Fitting an antibody to a glutaredoxin domain

This site asks an antibody to cover nonpolar side chains while also accommodating charged groups and exposed loop backbone. Burying nonpolar surface generally pays, but any polar group that loses its water needs a new partner. The target is a glutaredoxin domain-containing protein from Candidatus Marinimicrobia, and the binder is an antibody Fv.

Target sequence: MKHLEIYTAEWCAVCLALKKMLEHEKIPYTEIDVTKKDNYKEFLYEKTGYWGTPGIVLDDKPLRGGFPELARLIHQGYFREKKED

Starting binder: VH: EVQLVESGPALVKPTQTLTLTCSFSGFSLSTSLTIVSWIRQPPGKALEWLALILSVLGFEYITYSSSLKTRLTISKDTSKSQVVLTMTNMDPVDTATYYCARLIEGYYYDDDEKDLWGRGTLVTVSS VL: QPVLTQPPSASGTPGQRVTISCSGSSSIIRYNEISWYQQVPGTAPKLLIYGDDLRASGVPDRFSGSKSATSASLAISGLQSEDEADYYCAAYLYIGGMTLVFGGGTKLTVL

Computed backbone of the complex, before any changes:
């Protein structure tokens, strides 16, 4: 089972698109909202290696390449379950 | 080289529909996350955001300026690398330079990709 | 009332430090990132500052951004004649959907 965490803020247009895309693709995720976190930039850097939103952590590791890489993984079927026939 | 270029009529009569096209090269709407906005500026006045389209894979998200949303439509044509804005019922107060811009917030892109503006196109609505 | 309020003009002489303010409600300024754009007359805007205080690529370090609870500021130190331009603050805000809001702009004159 793949565990996806996303770090978001209300001002972040990319974050809104990310959530809508994940929900449309039925990919479960945990959201960590940083909108009201006073030190969010340092927090994001520690958690994701980036200073801004969206932050993406896949299977407990920061996703290099961020949202573009996540979109690529989704397109390639990374989150789809294989059926045994 | 990444570029955006606005095109459309320079002169429009009142009540007509304006159609503006933003043509771009050096990035793809089908494989990249992009946010393309239309922004206008009446002569000597402030910038005014009109609409955006956010695009990734086959997904899109669209928002409009609340005061103008009944008059605006934004769409993409991935095969032509274009974003199109339509604005209905044009009035002389809509005379402005219209810009398309690719404006992305976040730390996943090079800085020169975060802020990309076309040169603008002046649209005059006759009285 | 405008969501982001800027003074309509500012001025300084070469070598001086000038600040341009961008005011709004605490809920807007405190909880959203502020960007700053420079627009030389007859040209498209250019990003100077994003994320409240981060300089865009190629922007001299004499440009800096800062923010308090109700106001953001663009500071220009060592003012030069080519800094004469219009300056806009901006923010993405959630107002019934994601919107991009610009301040009213500040015309900077270098005397």
């Amino acid at each position: 089972m793949k565990h996806l965490e996303i770090y978001t803020a209300e001002w972040c247009a990319v974050c809104l698109a990310l959530k809508k895309m994940l929900e449309h693709e039925k990919i479960p995720y945990t959201e960590i909202d940083v909108t009201k976190k006073d030190n969010y930039k340092e927090f994001l850097y520690e958690k994701t290696g980036y200073w801004g939103t969206p932050g993406i952590v896949l299977d407990d590791k920061p996703l290099r390449g961020g949202f573009p890489e996540l979109a690529r993984l989704i397109h390639q079927g990374y989150f789809r379950e294989k059926k045994e026939d | 080289e990444v570029q955006l270029v606005e095109s459309g009529p320079a002169l429009v009569k009142p009540t007509q529909t304006l159609t503006l096209t933003c043509s771009f090269s050096g990035f793809s709407l089908s494989t990249s996350l992009t946010i393309v906005s239309w922004i206008r500026q009446p002569p000597g006045k402030a910038l005014e955001w009109l609409a955006l389209i956010l695009s990734v894979l086959g997904f899109e998200y669209i928002t409009y300026s609340s005061s103008l949303k009944t008059r605006l439509t934004i769409s993409k044509d991935t095969s032509k690398s274009q974003v199109v804005l339509t604005m209905t019922n044009m009035d002389p107060v809509d005379t402005a330079t219209y810009y398309c811009a690719r404006l992305i917030e976040g730390y996943y892109y090079d800085d020169d990709e975060k802020d990309l503006w076309g040169r603008g196109t002046l649209v005059t609505v006759s009285s | 009332q405008p969501v982001l309020t800027q003074p309509p003009s500012a001025s300084g002489t070469p070598g001086q430090r000038v600040t341009i303010s961008c005011s709004g409600s605490s809920s807007i300024i405190r909880y959203n990132e502020i960007s700053w754009y420079q627009q030389v007359p007859g040209t498209a805007p250019k990003l100077l500052i994003y994320g409240d205080d981060l300089r865009a690529s190629g922007v001299p370090d004499r440009f800096s951004g800062s923010k308090s609870a109700t106001s953001a500021s663009l500071a220009i130190s060592g003012l030069q004649s080519e800094d004469e331009a219009d300056y806009y603050c901006a923010a993405y805000l959630y107002i019934g959907g994601m919107t991009l809001v610009f301040g009213g702009g500040t015309k900077l004159t270098v005397l």

All structures and binding effects here are predicted from modelled interfaces, and none is measured. H: and L: mark the antibody's heavy and light chains, each numbered sequentially, and target residues have no prefix. Each design is built on and compared with the baseline, the best binder so far.

Per the model, binding moves downward with tryptophan in place of L:Tyr92, glutamate in place of L:Tyr94 and isoleucine in place of L:Met98. The tyrosine at L:94 lay against Leu16, and the methionine covered Trp11, Cys12 and Ala13. Their replacements only graze the target, the tryptophan finds no lasting partner, and the antibody shifts. Lost nonpolar cover is a plausible cause, though the mutations cannot be separated.

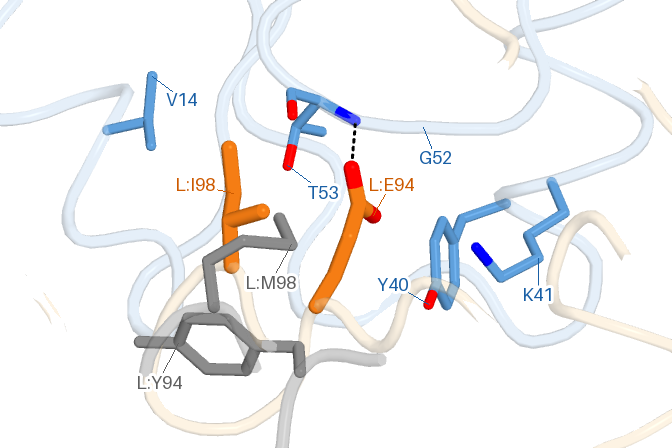
Glutamate at L:94 and isoleucine at L:98 with Val14, Tyr40 and Lys41, the old binder overlaid on the new pose; old side chains are gray, new ones orange and target residues blue. The close-ups each come from a single predicted structure, whose polar contacts are dashed; some don't hold up in repeat predictions, and the text doesn't count them.

The variant with methionine in place of H:Glu105 and tryptophan in place of H:Tyr107 is predicted to bind about as well as the baseline. Methionine settles against Val14, which glutamate only brushed. Tryptophan, however, gives up the tyrosine's contact with Trp51 and Gly52 and just reaches Tyr50. Gains and losses may cancel as the pose shifts, and the starting antibody remains the baseline.

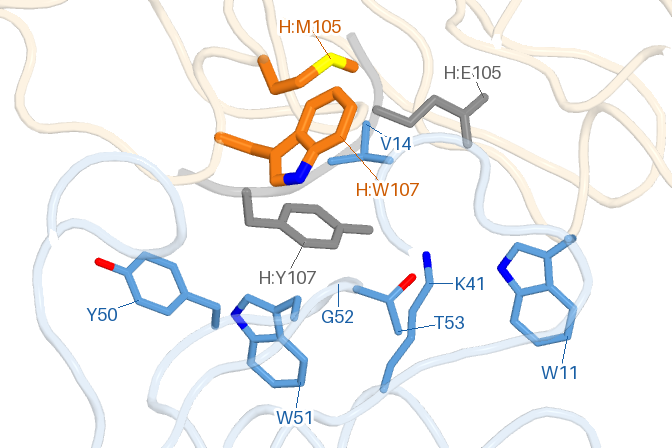
Methionine at H:105 and tryptophan at H:107, with Val14, Tyr50, Trp51 and Gly52.

The thing to know about histidine in place of H:Tyr61, together with glutamate in place of L:Tyr94, is that the pair weakens the predicted interaction. Both tyrosines rested on Leu16, and H:Tyr61 also lay along Lys20. The smaller histidine keeps no stable contact, while glutamate merely skirts Glu10, another acid. Uncovering Leu16 from both sides may be the cost.

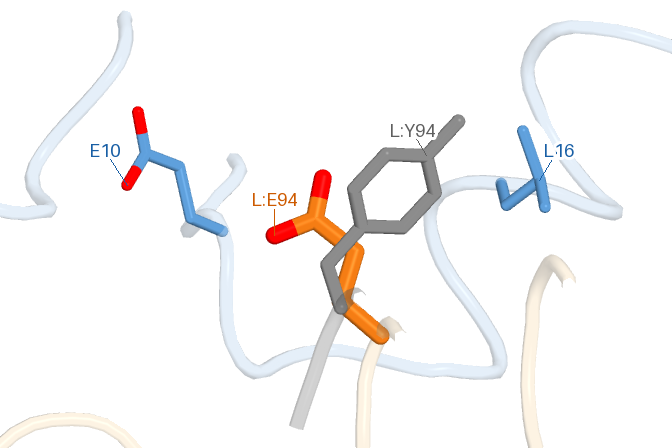
Glutamate at L:94, with Glu10 and Leu16.

Compared with the baseline, the binder carrying glutamate in place of both H:Lys114 and L:Tyr94 shows a large loss of predicted affinity. The lysine had no regular target contact, whereas the tyrosine covered Leu16. The model cannot place this variant reliably, so contacts offer no explanation. Glutamate at L:94 is becoming a recurring suspect.

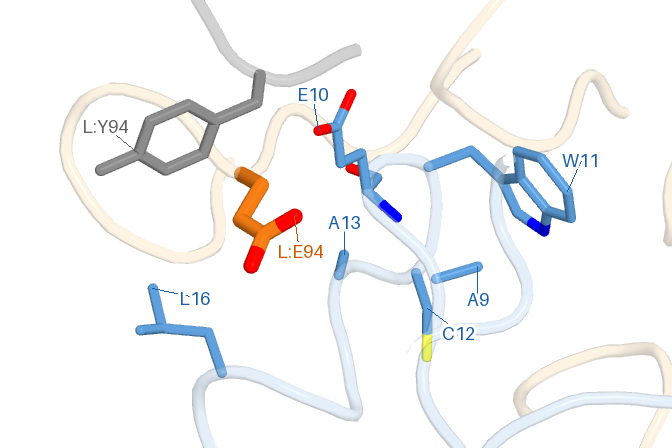
Glutamate at L:94, with target residues Ala9 to Ala13 and Leu16.

With glycine in place of H:Leu57 and aspartate in place of H:Gly58, the binder is expected to rank above the baseline. The immediate contacts do not show why: the leucine's packing against Ala71 and His75 largely disappears, and the aspartate lands near the like-charged Glu25. But the antibody resettles, bringing H:Val56 onto Ala71, H:Phe59 onto His24 and H:Leu33 onto Pro68 while some older contacts lapse. A change in the loop's preferred shape may be responsible. This design becomes the baseline.

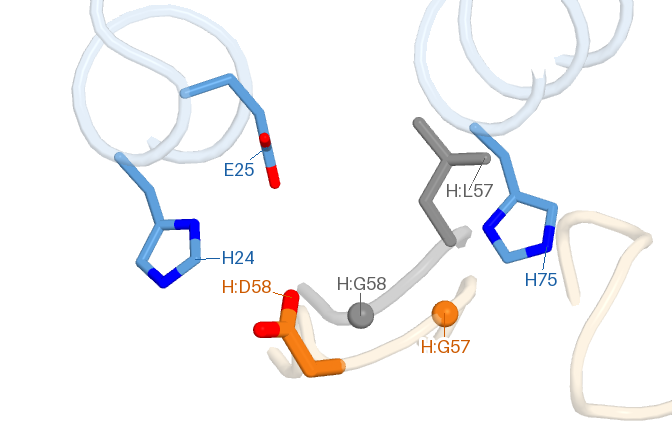
Glycine at H:57 and aspartate at H:58 with His24, Glu25 and His75, the old binder overlaid on the new pose.

Per the model, binding moves neither up nor down with alanine in place of H:Ser30 and phenylalanine in place of H:Tyr109. Each mutation removes a hydroxyl that seems dispensable. The hydrogen bond from H:30 to His75 uses the antibody's backbone and so survives, and either ring at H:109 can lie against Pro68. Neither mutation is kept.

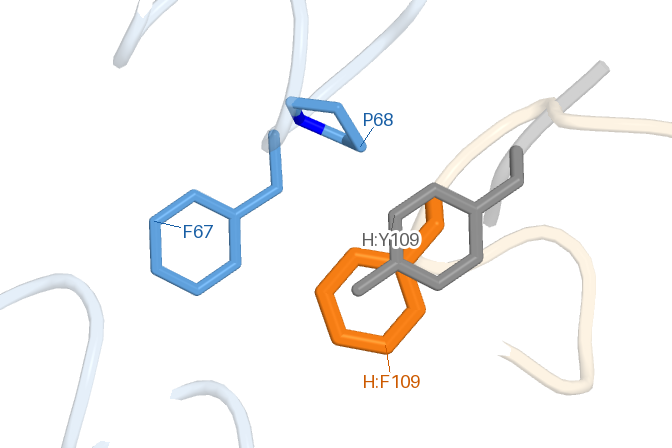
Phenylalanine at H:109, with Phe67 and Pro68.

The variant with histidine in place of L:Tyr92 and isoleucine in place of L:Leu93 is predicted to bind far worse. The original residues only skimmed Ala13, and the new ones have no persistent contact, which hardly explains so large a drop. The pose also moves, taking L:Tyr31 off Trp11, L:Met98 off Val14 and H:Phe59 off His24. These positions may support the loops that do the binding.

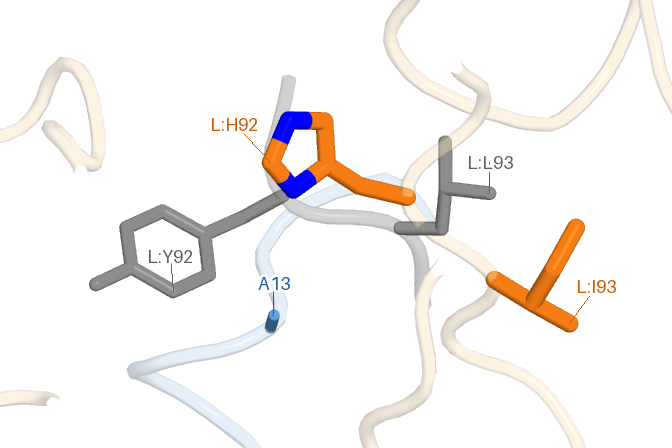
Histidine at L:92 and isoleucine at L:93, with Ala13.

Putting threonine in place of L:Asn32 and lysine in place of L:Tyr94 strengthens the predicted interaction. Threonine touches Trp11 as lightly as asparagine did. Lysine keeps the tyrosine's packing on Trp11, Ala13 and Leu16, adds Cys12, and hydrogen-bonds to the backbone of Glu10. That suits a long carbon chain tipped with a hydrogen-bond donor. L:Tyr31 also gains a backbone hydrogen bond to Trp11. Lysine looks the likelier contributor, but it is not tested alone, and both mutations enter the baseline.

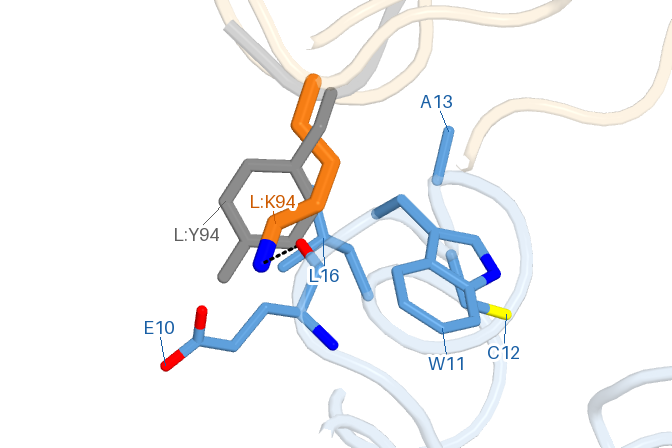
Lysine at L:94, with Glu10, Trp11, Cys12, Ala13 and Leu16.

Compared with this baseline, the binder carrying asparagine in place of L:Asp52 and glutamate in place of L:Lys94 shows a large loss of predicted affinity. Neutral asparagine cannot keep the aspartate's salt bridge to Lys41. Glutamate still reaches Leu16, but it cannot donate the hydrogen bond to Glu10 and loses the packing from Trp11 to Ala13. L:Tyr31 loses its hydrogen bond too. Either mutation could account for much of the drop.

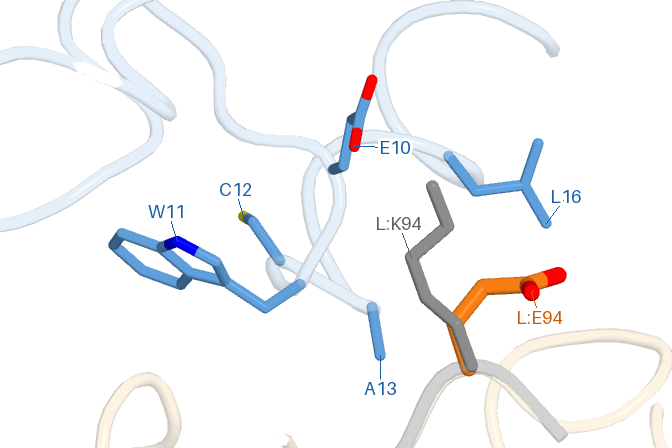
Glutamate replacing lysine at L:94, with Glu10, Trp11, Cys12, Ala13 and Leu16.

With leucine in place of H:Gly57 and phenylalanine in place of H:Tyr108, the binder is expected to rank alongside the baseline, which stays as it is. The restored leucine meets Ile74 and His75, where glycine only grazed His75, while H:Val56 trades His75 for Met21. The ring at H:108 moves from Pro68 to Pro54. The earlier gain may therefore not depend on glycine, although the second mutation clouds that inference.

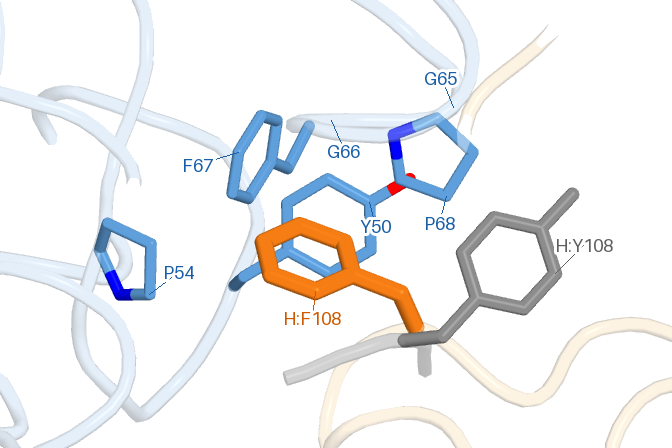
Phenylalanine at H:108, with Tyr50, Pro54, Phe67 and Pro68.

Per the model, binding moves downward with tyrosine in place of H:Phe59 and phenylalanine in place of H:Tyr109. The ring at H:59 stays on Lys20, Met21 and His24 and adds hydrogen bonds to the backbone of Ala17 and Met21, but H:Leu54 leaves Ala17. H:109 goes from no settled contact to brushing Tyr50. Since that mutation seemed harmless earlier, suspicion falls on the new hydroxyl. Helical backbone is already hydrogen-bonded and may not repay the cost of burying it.

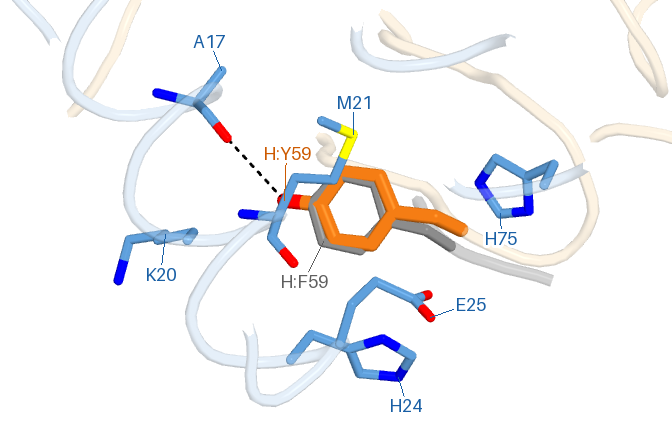
Tyrosine at H:59, with Ala17, Lys20, Met21 and His24.

The variant with isoleucine in place of L:Tyr31 and leucine in place of L:Met98 is predicted to bind worse. Leucine covers Ala13 and Val14 as methionine did. Isoleucine, though, keeps little of the tyrosine's contact with Trp11 and loses the backbone hydrogen bond, and L:Lys94 slips off Leu16. A flat ring may both fit the tryptophan and hold the nearby backbone in position.

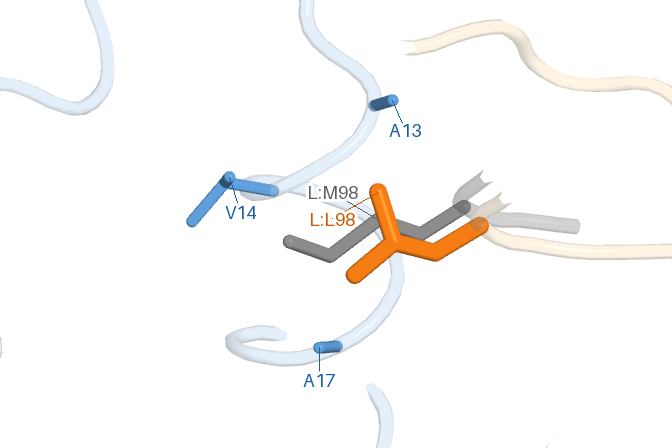
Leucine at L:98, with Ala13, Val14 and Ala17.

The combination of alanine in place of H:Leu33, valine in place of H:Leu54 and phenylalanine in place of H:Val56 weakens the predicted interaction. Alanine retains Phe67 but no longer reaches Pro68 or Ala71, and valine retains Ala17 but loses Phe67. Phenylalanine adds Met21 to the existing contacts with Ala71 and His75. Extra bulk there apparently cannot make up for shortening both leucines.

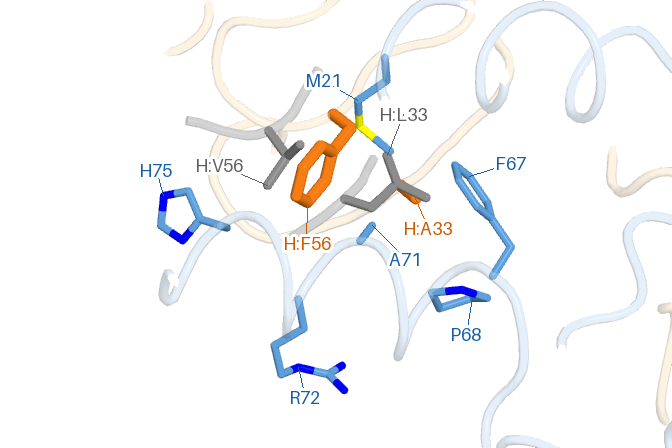
Alanine at H:33 and phenylalanine at H:56, with Met21, Phe67, Pro68, Ala71 and His75.

Compared with the baseline, the binder carrying glycine in place of H:Ser32, phenylalanine in place of H:Glu105 and tryptophan in place of L:Tyr92 shows a gain in predicted affinity. H:32 stays clear of the target, and L:92 still only skims Ala13. The conspicuous change is at H:105, where an acid with no steady partner gives way to a ring against Val14 and Phe67. Covering that nonpolar patch plausibly helps; the earlier methionine, in a design that broke even, reached only Val14. No mutation is isolated, and all three join the baseline.

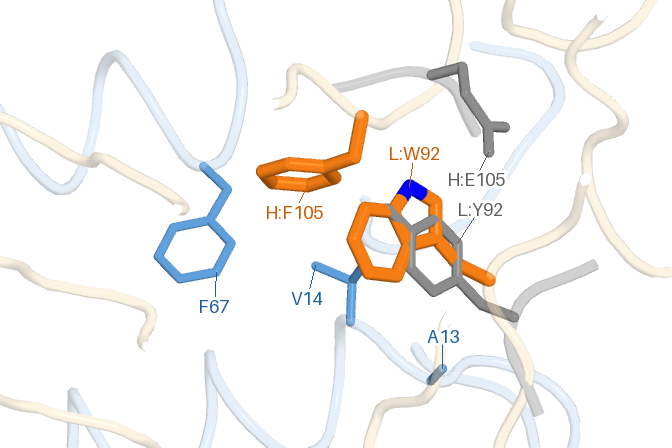
Phenylalanine at H:105 and tryptophan at L:92, with Ala13, Val14 and Phe67.

With threonine in place of L:Met98 and aspartate in place of L:Thr99, the binder is expected to rank alongside the baseline. Threonine keeps the methionine's contact with Ala13 and exchanges Val14 for Leu16, while L:99 stays out of contact. As the pose shifts, H:Leu54 takes up Val14, which may compensate. Neither mutation is kept.

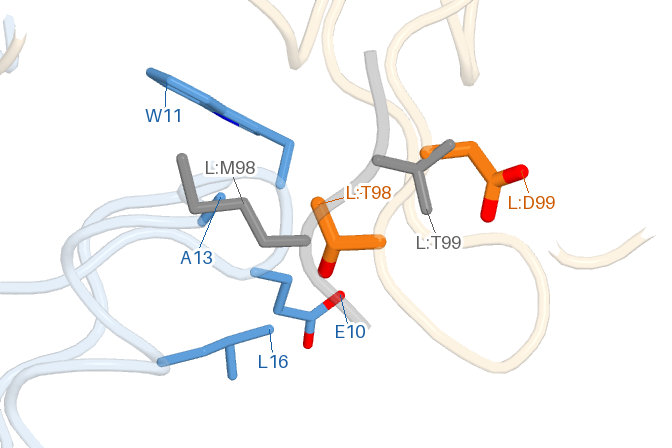
Threonine at L:98 and aspartate at L:99 with Trp11, Ala13 and Leu16, the old binder overlaid on the new pose.

The best design overall thus carries H:Gly32, H:Gly57, H:Asp58, H:Phe105, L:Thr32, L:Trp92 and L:Lys94. It is predicted to bind far better than the starting antibody, with a confidently modelled interface.

Final binder: VH: EVQLVESGPALVKPTQTLTLTCSFSGFSLSTGLTIVSWIRQPPGKALEWLALILSVGDFEYITYSSSLKTRLTISKDTSKSQVVLTMTNMDPVDTATYYCARLIFGYYYDDDEKDLWGRGTLVTVSS VL: QPVLTQPPSASGTPGQRVTISCSGSSSIIRYTEISWYQQVPGTAPKLLIYGDDLRASGVPDRFSGSKSATSASLAISGLQSEDEADYYCAAWLKIGGMTLVFGGGTKLTVL

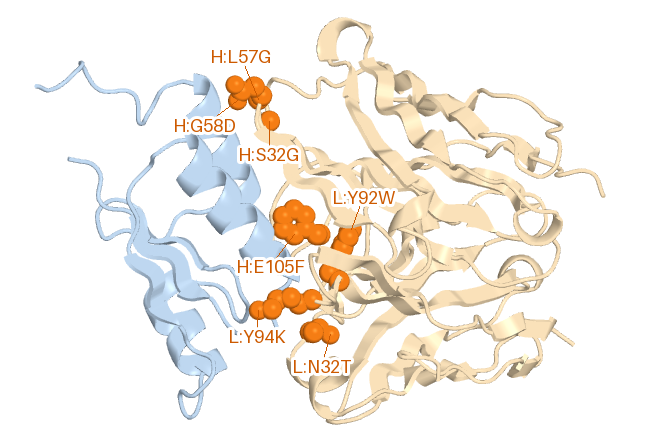
The whole final complex, with the target pale blue, the binder pale orange and side chains that differ from the start as orange spheres.

The predictions favor broad nonpolar cover of this target's helices: leucine-sized side chains at H:33 and H:54 around Phe67, Ala71 and Ala17, and phenylalanine at H:105 against Val14 and Phe67. Along Lys20, Met21 and His24 they favor phenylalanine at H:59, with H:Tyr61 beside it on Lys20. At the Glu10 and Trp11 loop, they favor tyrosine at L:31 and lysine at L:94, each combining packing with a hydrogen bond. H:Asp110 adds a salt bridge to Arg64, though it is never varied.

H:30, H:57, H:108 and L:98 appear more tolerant. The clearest thing to avoid is glutamate at L:94, since every design containing it is predicted to bind worse. The predictions also caution against shortening the leucines, adding a hydroxyl at H:59, losing the tyrosine at L:31 or H:61, neutralizing L:Asp52, and pairing histidine at L:92 with isoleucine at L:93. Because the mutations always come in groups, each of these preferences remains an inference.